# A helical minibinder for a Bacillus IDEAL domain protein

The starting design is a 65-residue minibinder that lays two helices against its target, an IDEAL domain-containing protein from Bacillus nakamurai.

Starting design: MSEEEEKEVRKLKKMIRIVEKEIRELEREKRKSGSKEAAEALQEEIDELRKVLRILKRRLREILQ

Target, possibly one domain of the full protein: MELERSKLLKNQVQIVINLIQDRKRNNEHSFYDTLLNRLYKIYELLKEERLRNENINGAMRAYLDTNLVKSYSDPLVIELDKLEMLLK

A model of the two together, with the target as the first chain:
Amino acid sequence: MELERSKLLKNQVQIVINLIQDRKRNNEHSFYDTLLNRLYKIYELLKEERLRNENINGAMRAYLDTNLVKSYSDPLVIELDKLEMLLK
Amino acid sequence: MSEEEEKEVRKLKKMIRIVEKEIRELEREKRKSGSKEAAEALQEEIDELRKVLRILKRRLREILQ
Repeated sequence: MELERSKLLKNQVQIVINLIQDRKRNNEHSFYDTLLNRLYKIYELLKEERLRNENINGAMRAYLDTNLVKSYSDPLVIELDKLEMLLK
Repeated sequence: MSEEEEKEVRKLKKMIRIVEKEIRELEREKRKSGSKEAAEALQEEIDELRKVLRILKRRLREILQ
């Protein structure tokens, strides 16, 4: 994995983690916990330079199926899509 | 196309319609705004919705191909 791509991935994972942690402070939901666990694993693998086929496929679909999306200008939609694309 | 993909297509089409409606409503509010600051804030929200709309349409196209 190229050094620049690795930096972009780490940054994007952190952005999504931060968004979810902030929302979790105000509203518990299993979607957040499930996604955070996947993100923590991916982040640790990135730090160890061991990421291979790990992804968040299905996360966007799961998010859109929840009642957590209050407004479609919601930055989580944008940042999840970006992360899913970077992990391809 | 699988049953899961059919459900996703229906969901994406519904969401696209909702986002397009919201954009039209915000464009109307922008035209009625009495201040530059209000118009700029509405434009920023419109721009964010257009990003989401592009994402939804791209995901829909990927399933239908």

On binder helix 1, E4 and E8 form salt bridges with target R61, K11 hydrogen-bonds to the backbone of target L64, and M15, I18 and V19 gather around Y72 in a target loop. On helix 2, L49 and V52 also meet Y72, V52 and I55 cover target I78, and R58 and R59 pair with target D81, with R59 also reaching target E84.

All structures and binding effects described here are inferred by computation, and none has been measured. Each step makes a mutation in the incumbent, the best design so far, and is judged against it.

## The rim of helix 2 and the approach to target R61

Step 1. Binder I63, near the end of helix 2, has no lasting contact with the target. What does I63→F do?

Prediction: The mutation is expected to be harmful. The binder can no longer be placed reliably on the target, so there are no contacts to explain the loss.

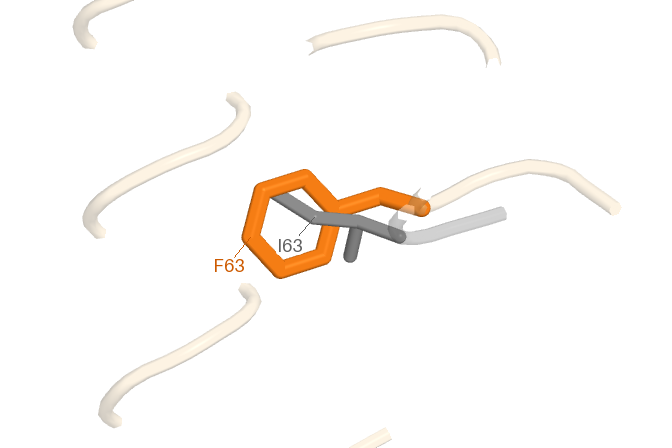
I63→F, with the old side chain gray and the new one orange; target residues, blue in close-ups, are too distant to appear here. Each close-up shows one of several predicted models, with close polar atoms joined by dashes; the text counts only contacts that most of the models share.

Step 2. Binder K51, on helix 2, only grazes target I78. What follows from K51→G?

Prediction: A loss is predicted, and the binding arrangement becomes uncertain. Glycine removes the side chain and makes the backbone more flexible, which may weaken the helix.

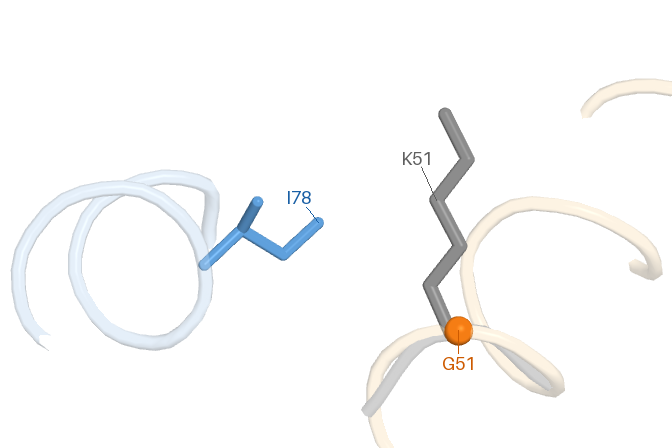
K51→G beside target I78.

Step 3. On helix 1, binder E5 makes no consistent target contact. How does the shorter acid of E5→D fare?

Prediction: This is a predicted gain, and D5 joins the incumbent. It forms a salt bridge with target R61. The charge is unchanged, so the shorter side chain probably holds it in a better place.

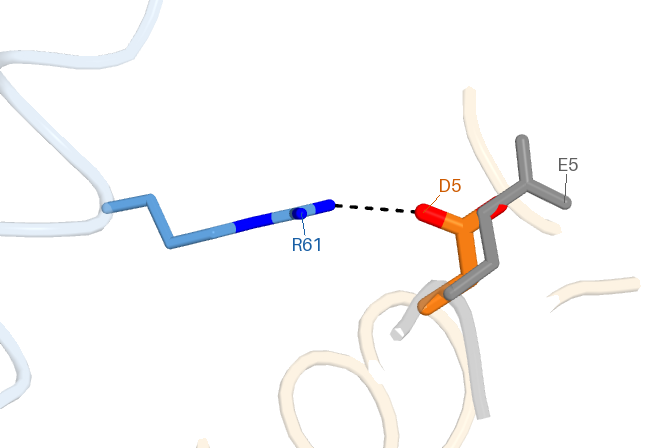
E5→D with target R61.

## The flanks of both helices

Step 4. Binder E48, on helix 2, brushes target S73 and I78. What happens with E48→F?

Prediction: A large loss is predicted, and E48 stays. No dependable model of the complex emerges, leaving it unclear why this design responds so poorly to a ring in place of the acid.

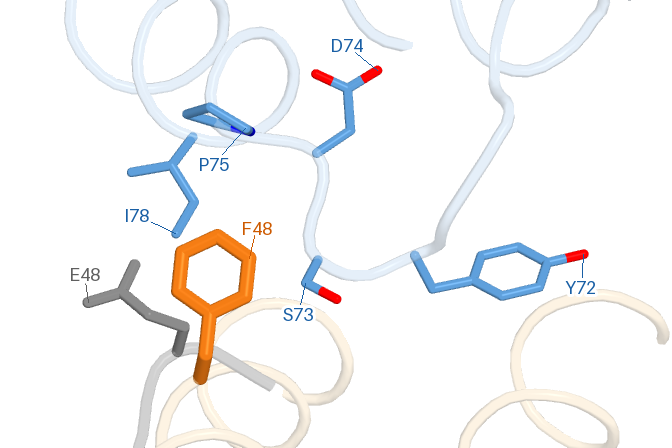
E48→F with target Y72, S73, D74, P75 and I78.

Step 5. Binder L12, on helix 1, just reaches target L64. What is the effect of L12→V?

Prediction: The change is predicted to be harmful. V12 has no persistent target contact. Valine is shorter than leucine and less comfortable in a helix, and either property could contribute.

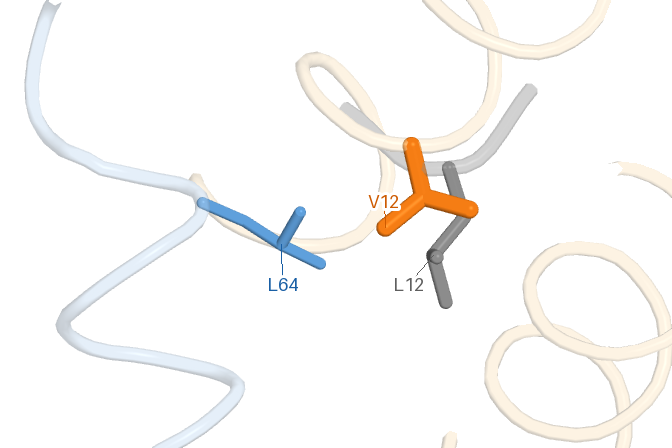
L12→V near target L64.

Step 6. Binder E62, late in helix 2, has marginal contact with target K88. What about E62→D?

Prediction: Modelled binding is about the same, and the incumbent stands. D62 makes no regular target contact, and binder K11 loses its hydrogen bond to the target L64 backbone. The touch on K88 seems to matter little.

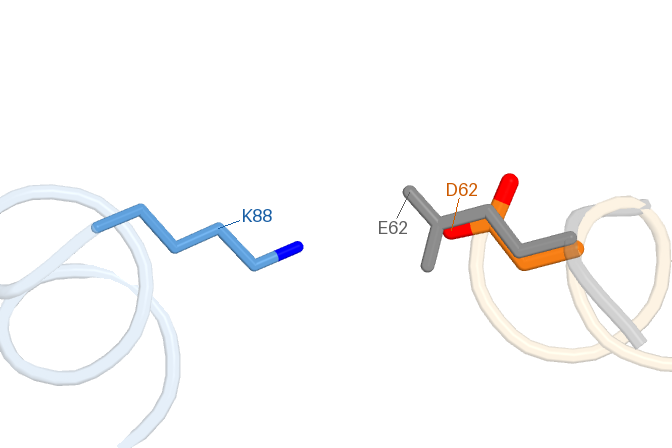
E62→D near target K88.

Step 7. In the incumbent, binder K51 rests against target I78. How does K51→Y compare?

Prediction: It comes out as a predicted loss. Y51 still lies against I78, and binder K11 gains a salt bridge with target D65, so the contacts do not account for the result.

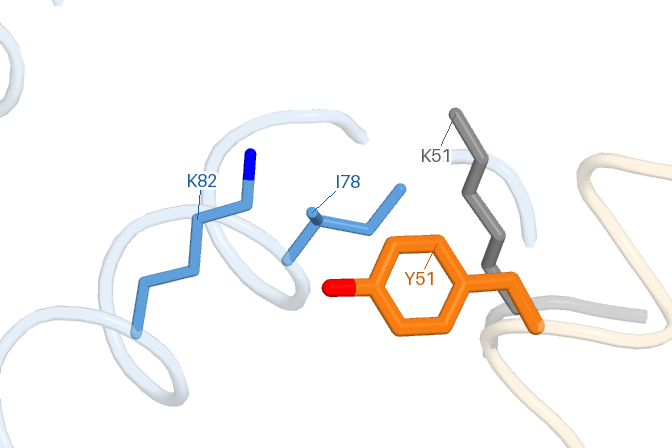
K51→Y with target I78 and K82.

## Target R61, L64 and the Y72 loop

Step 8. Binder E8, on helix 1, lies along target R61 and forms a salt bridge with it. What does E8→K do?

Prediction: The mutation is predicted to be very harmful, and the binder has no clear position on the target. A likely cause is that lysine replaces attraction to the positive arginine with repulsion.

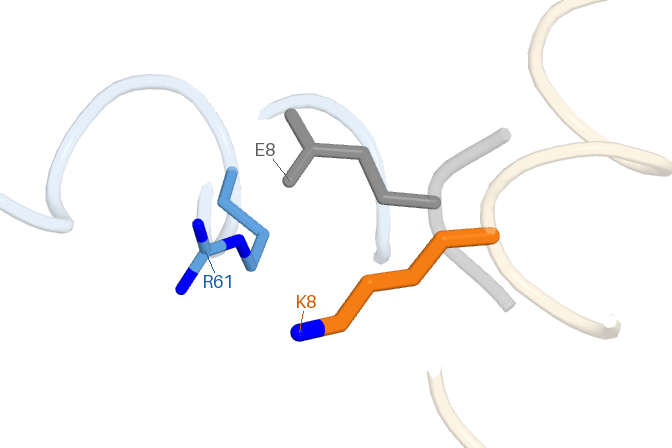
E8→K beside target R61.

Step 9. Binder L49, on helix 2, sits against target Y72 and S73. What comes of L49→I?

Prediction: The swap is predicted to be harmless but offers no advantage, so L49 stays. I49 meets the same residues, suggesting that either hydrophobic shape suits this part of the loop.

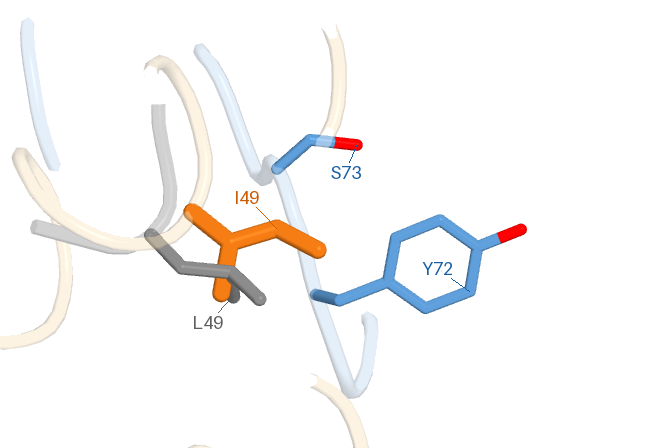
L49→I with target Y72 and S73.

Step 10. Binder E8 still has its close contact and salt bridge with target R61. How does E8→Y fare?

Prediction: A large predicted gain brings Y8 into the incumbent. Tyrosine gives up the salt bridge but lies against both R61 and target L64, while binder E4 gains a backbone hydrogen bond with R61. The broad ring plausibly covers the arginine and its hydrophobic neighbor better, with binder D5 available to offset the charge.

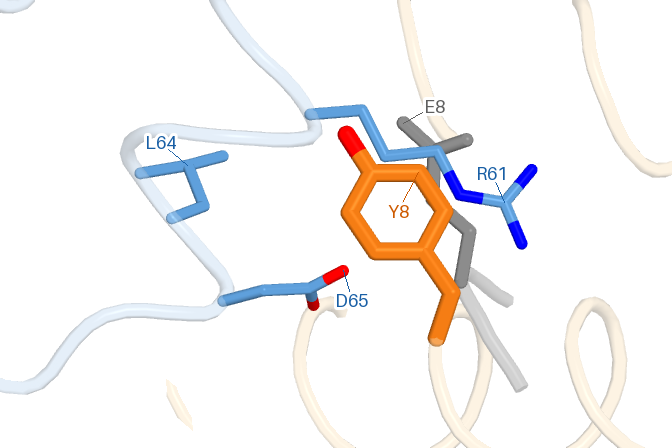
E8→Y with target R61, L64 and D65.

Step 11. Binder K11, on helix 1, now hydrogen-bonds to the backbone of target L64 and T66 and leans on L64. What does K11→R change?

Prediction: Expected binding hardly moves, and K11 is retained. R11 keeps the bond to L64, loses the one to T66 and rests against target D65. Either long, positive hydrogen-bond donor appears adequate.

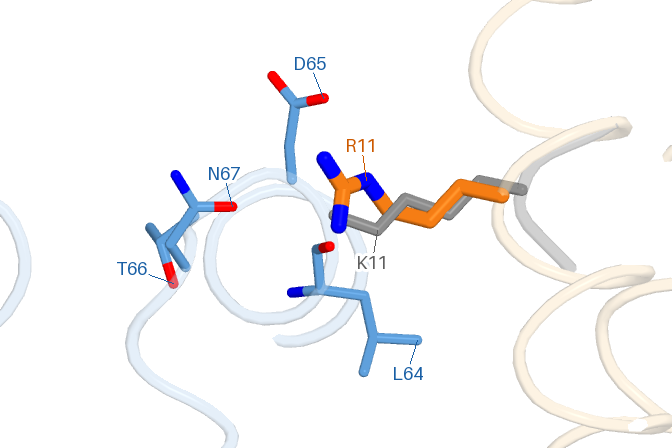
K11→R with target L64, D65, T66 and N67.

Step 12. Binder E4, early in helix 1, makes a backbone hydrogen bond with target R61. What follows from E4→Q?

Prediction: The computed effect is neutral, so E4 remains. Q4 preserves the bond, which suggests that the charge at this position is dispensable in this design.

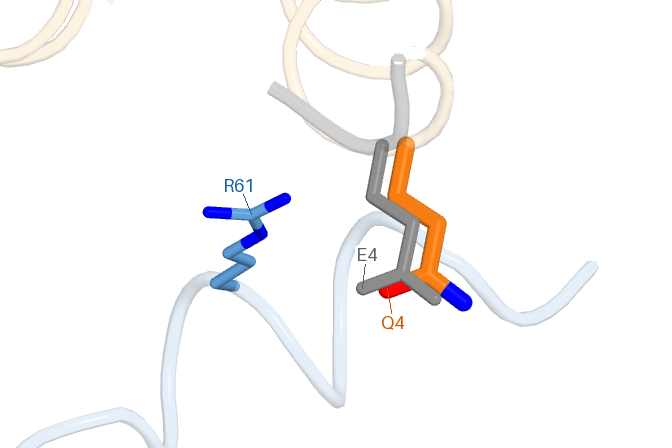
E4→Q beside target R61.

Step 13. Binder E48 still only skims target S73 and I78. What does E48→F do in the present incumbent?

Prediction: It is predicted to be helpful, and F48 is carried forward. The ring settles against target S73, D74, P75 and I78, and binder K11 gains a salt bridge with target D65. Proline and isoleucine offer nonpolar surface that probably suits phenylalanine.

The same mutation is a large predicted loss in step 4, and the backgrounds differ only at binder position 8. Y8 may secure the binder well enough for F48 to use this patch.

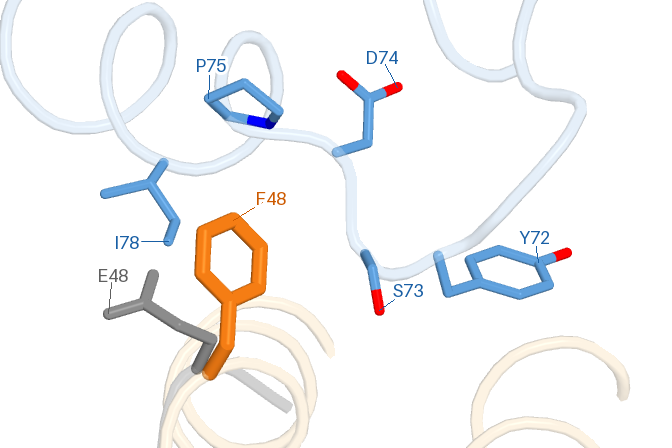
E48→F in the Y8 design, with target Y72, S73, D74, P75 and I78.

Step 14. Binder Y8 lies against target R61. What happens with Y8→L?

Prediction: The predicted loss is large. L8 still touches R61, but other contacts shift. Binder K11 trades its salt bridge with target D65 for contact with L64 and a hydrogen bond to the T66 backbone, while binder L49 loses target S73 and binder V52 loses target Y72. Hydrophobicity alone apparently cannot replace tyrosine's flat ring.

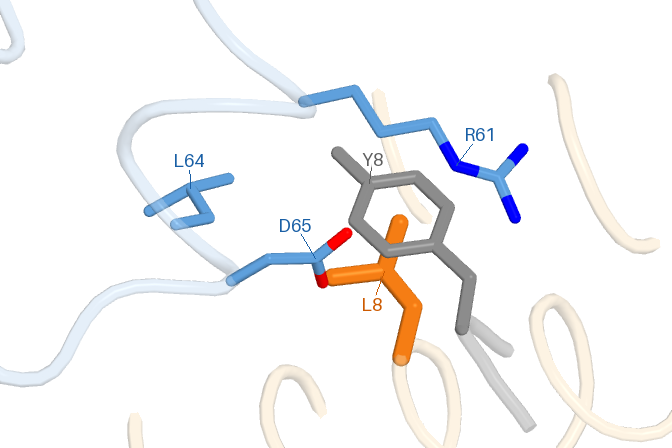
Y8→L with target R61, L64 and D65.

Step 15. With binder Y8 still against target R61, what is the effect of Y8→A?

Prediction: This is expected to be very harmful, and Y8 stays. The complex cannot be modelled with confidence. Alanine's methyl group is probably too small to cover the surface that tyrosine does.

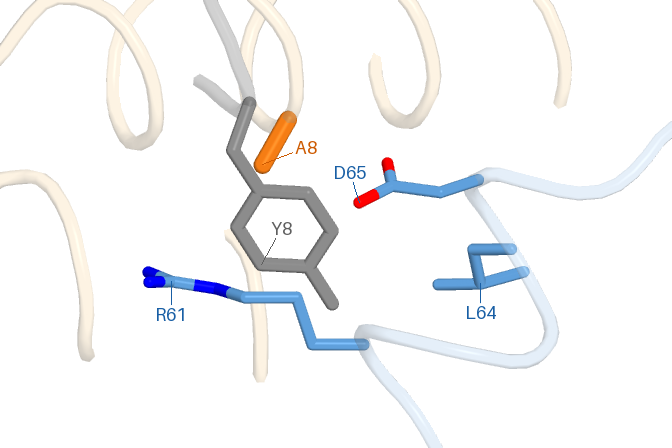
Y8→A with target R61, L64 and D65.

## Helix 2 along target I78, D81 and E84

Step 16. Binder V52 nestles among target Y72, V77 and I78. How does V52→L compare?

Prediction: A loss is predicted, so V52 remains. L52 keeps those partners and binder E45 gains a hydrogen bond to target S73, but binder L49 loses S73 and binder K11 loses its salt bridge with target D65. The larger side chain may nudge the binder out of its closest fit.

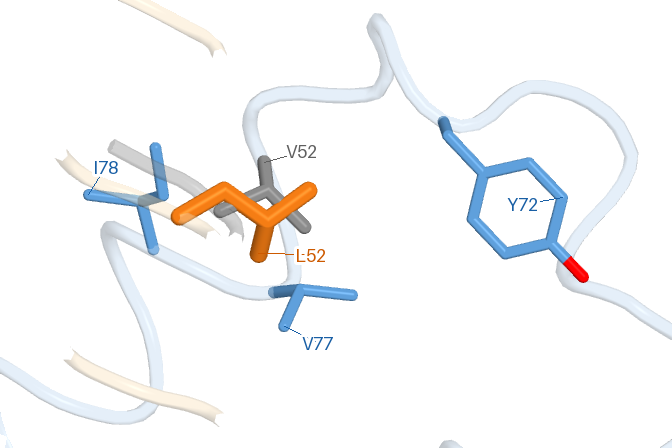
V52→L with target Y72, V77 and I78.

Step 17. Binder R59 runs alongside target M60 and forms salt bridges with target D81 and E84. What does R59→V do?

Prediction: The mutation is predicted to be harmful. V59 loses the salt bridges and scarcely reaches M60, and binder K51 loses target I78. Binder Y8, K11 and L56 gain contacts with target D65, T66 and L64 respectively, but these apparently cannot make up for the long, charged side chain.

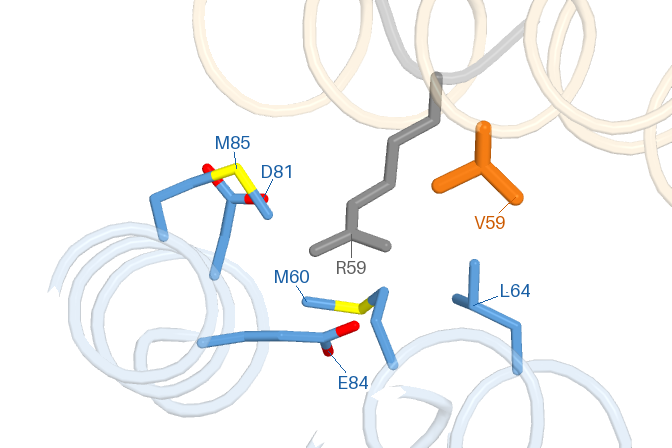
R59→V with target M60, L64, D81, E84 and M85.

Step 18. Binder I55 presses against target V77, I78 and D81. What comes of I55→K?

Prediction: The result is a large predicted loss. K55 keeps contact with I78 and D81 and even forms a salt bridge with D81, but it loses V77, and binder L49 loses target S73. Hydrophobic fit seems more valuable here than an added charge pair.

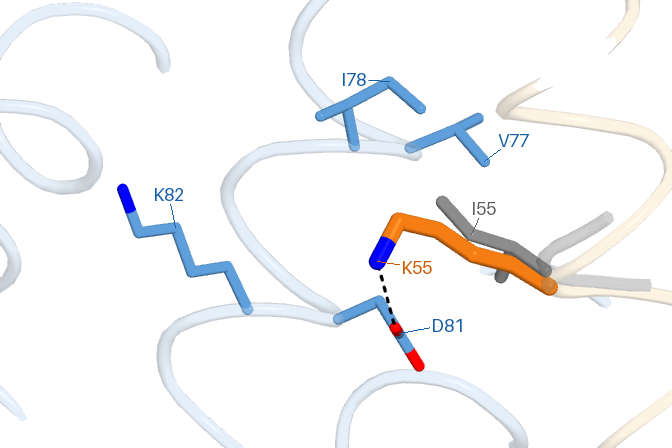
I55→K with target V77, I78, D81 and K82.

Step 19. Binder R59 still touches target M60 and pairs with target D81 and E84. How does R59→A fare?

Prediction: Alanine brings a predicted loss, and R59 stays. A59 has no sustained target contact. Binder L56 gains target L64, while binder K11 loses its salt bridge with target D65. As with valine, the missing reach and positive charge are the likely cause.

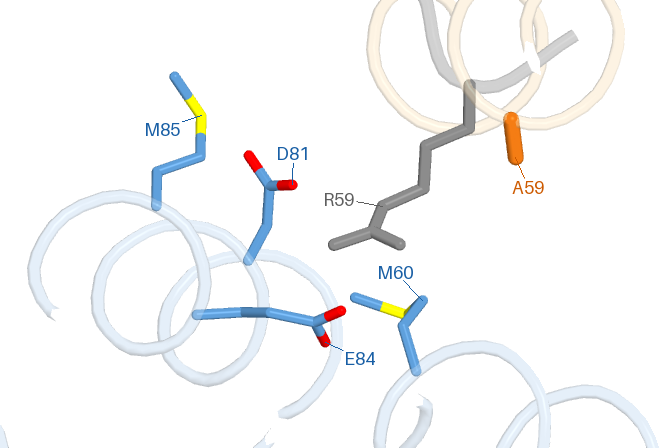
R59→A with target M60, D81, E84 and M85.

## The whole interface

The best design overall is the incumbent from step 13, carrying E5→D, E8→Y and E48→F. It shows a large predicted gain over the start, and its interface is modelled with confidence.

Final design: MSEEDEKYVRKLKKMIRIVEKEIRELEREKRKSGSKEAAEALQEEIDFLRKVLRILKRRLREILQ

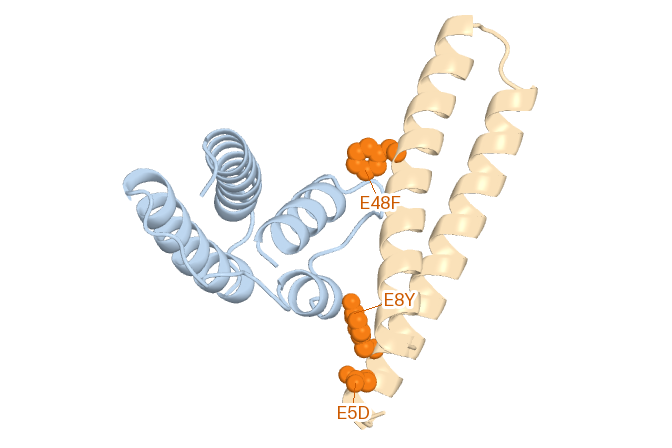
The final complex, with the target pale blue, the binder pale orange and the side chains that differ from the start as orange spheres.

On binder helix 1, the predictions favor aspartate at 5 and tyrosine at 8, both engaging target R61. Position 11 takes lysine or arginine to bond with the target backbone, and position 4 accepts glutamate or glutamine. Hydrophobic M15, I18 and V19 surround target Y72, although no step tests them.

On helix 2, they favor a nonpolar face toward the target stretch from Y72 to I78: leucine or isoleucine at 49, valine at 52, isoleucine at 55 and, provided Y8 is present, phenylalanine at 48. Lysine is preferred at 51. Arginine at 59 spans target M60, D81 and E84, with the untested binder R58 also pairing with D81.

The predictions argue most strongly against lysine, leucine or alanine at binder position 8, lysine at 55, and F48 alongside E8. They also disfavor leucine at 52 and short, uncharged side chains at 59. Even binder positions with little target contact deserve care, since valine at 12, glycine or tyrosine at 51 and phenylalanine at 63 are all predicted to be harmful.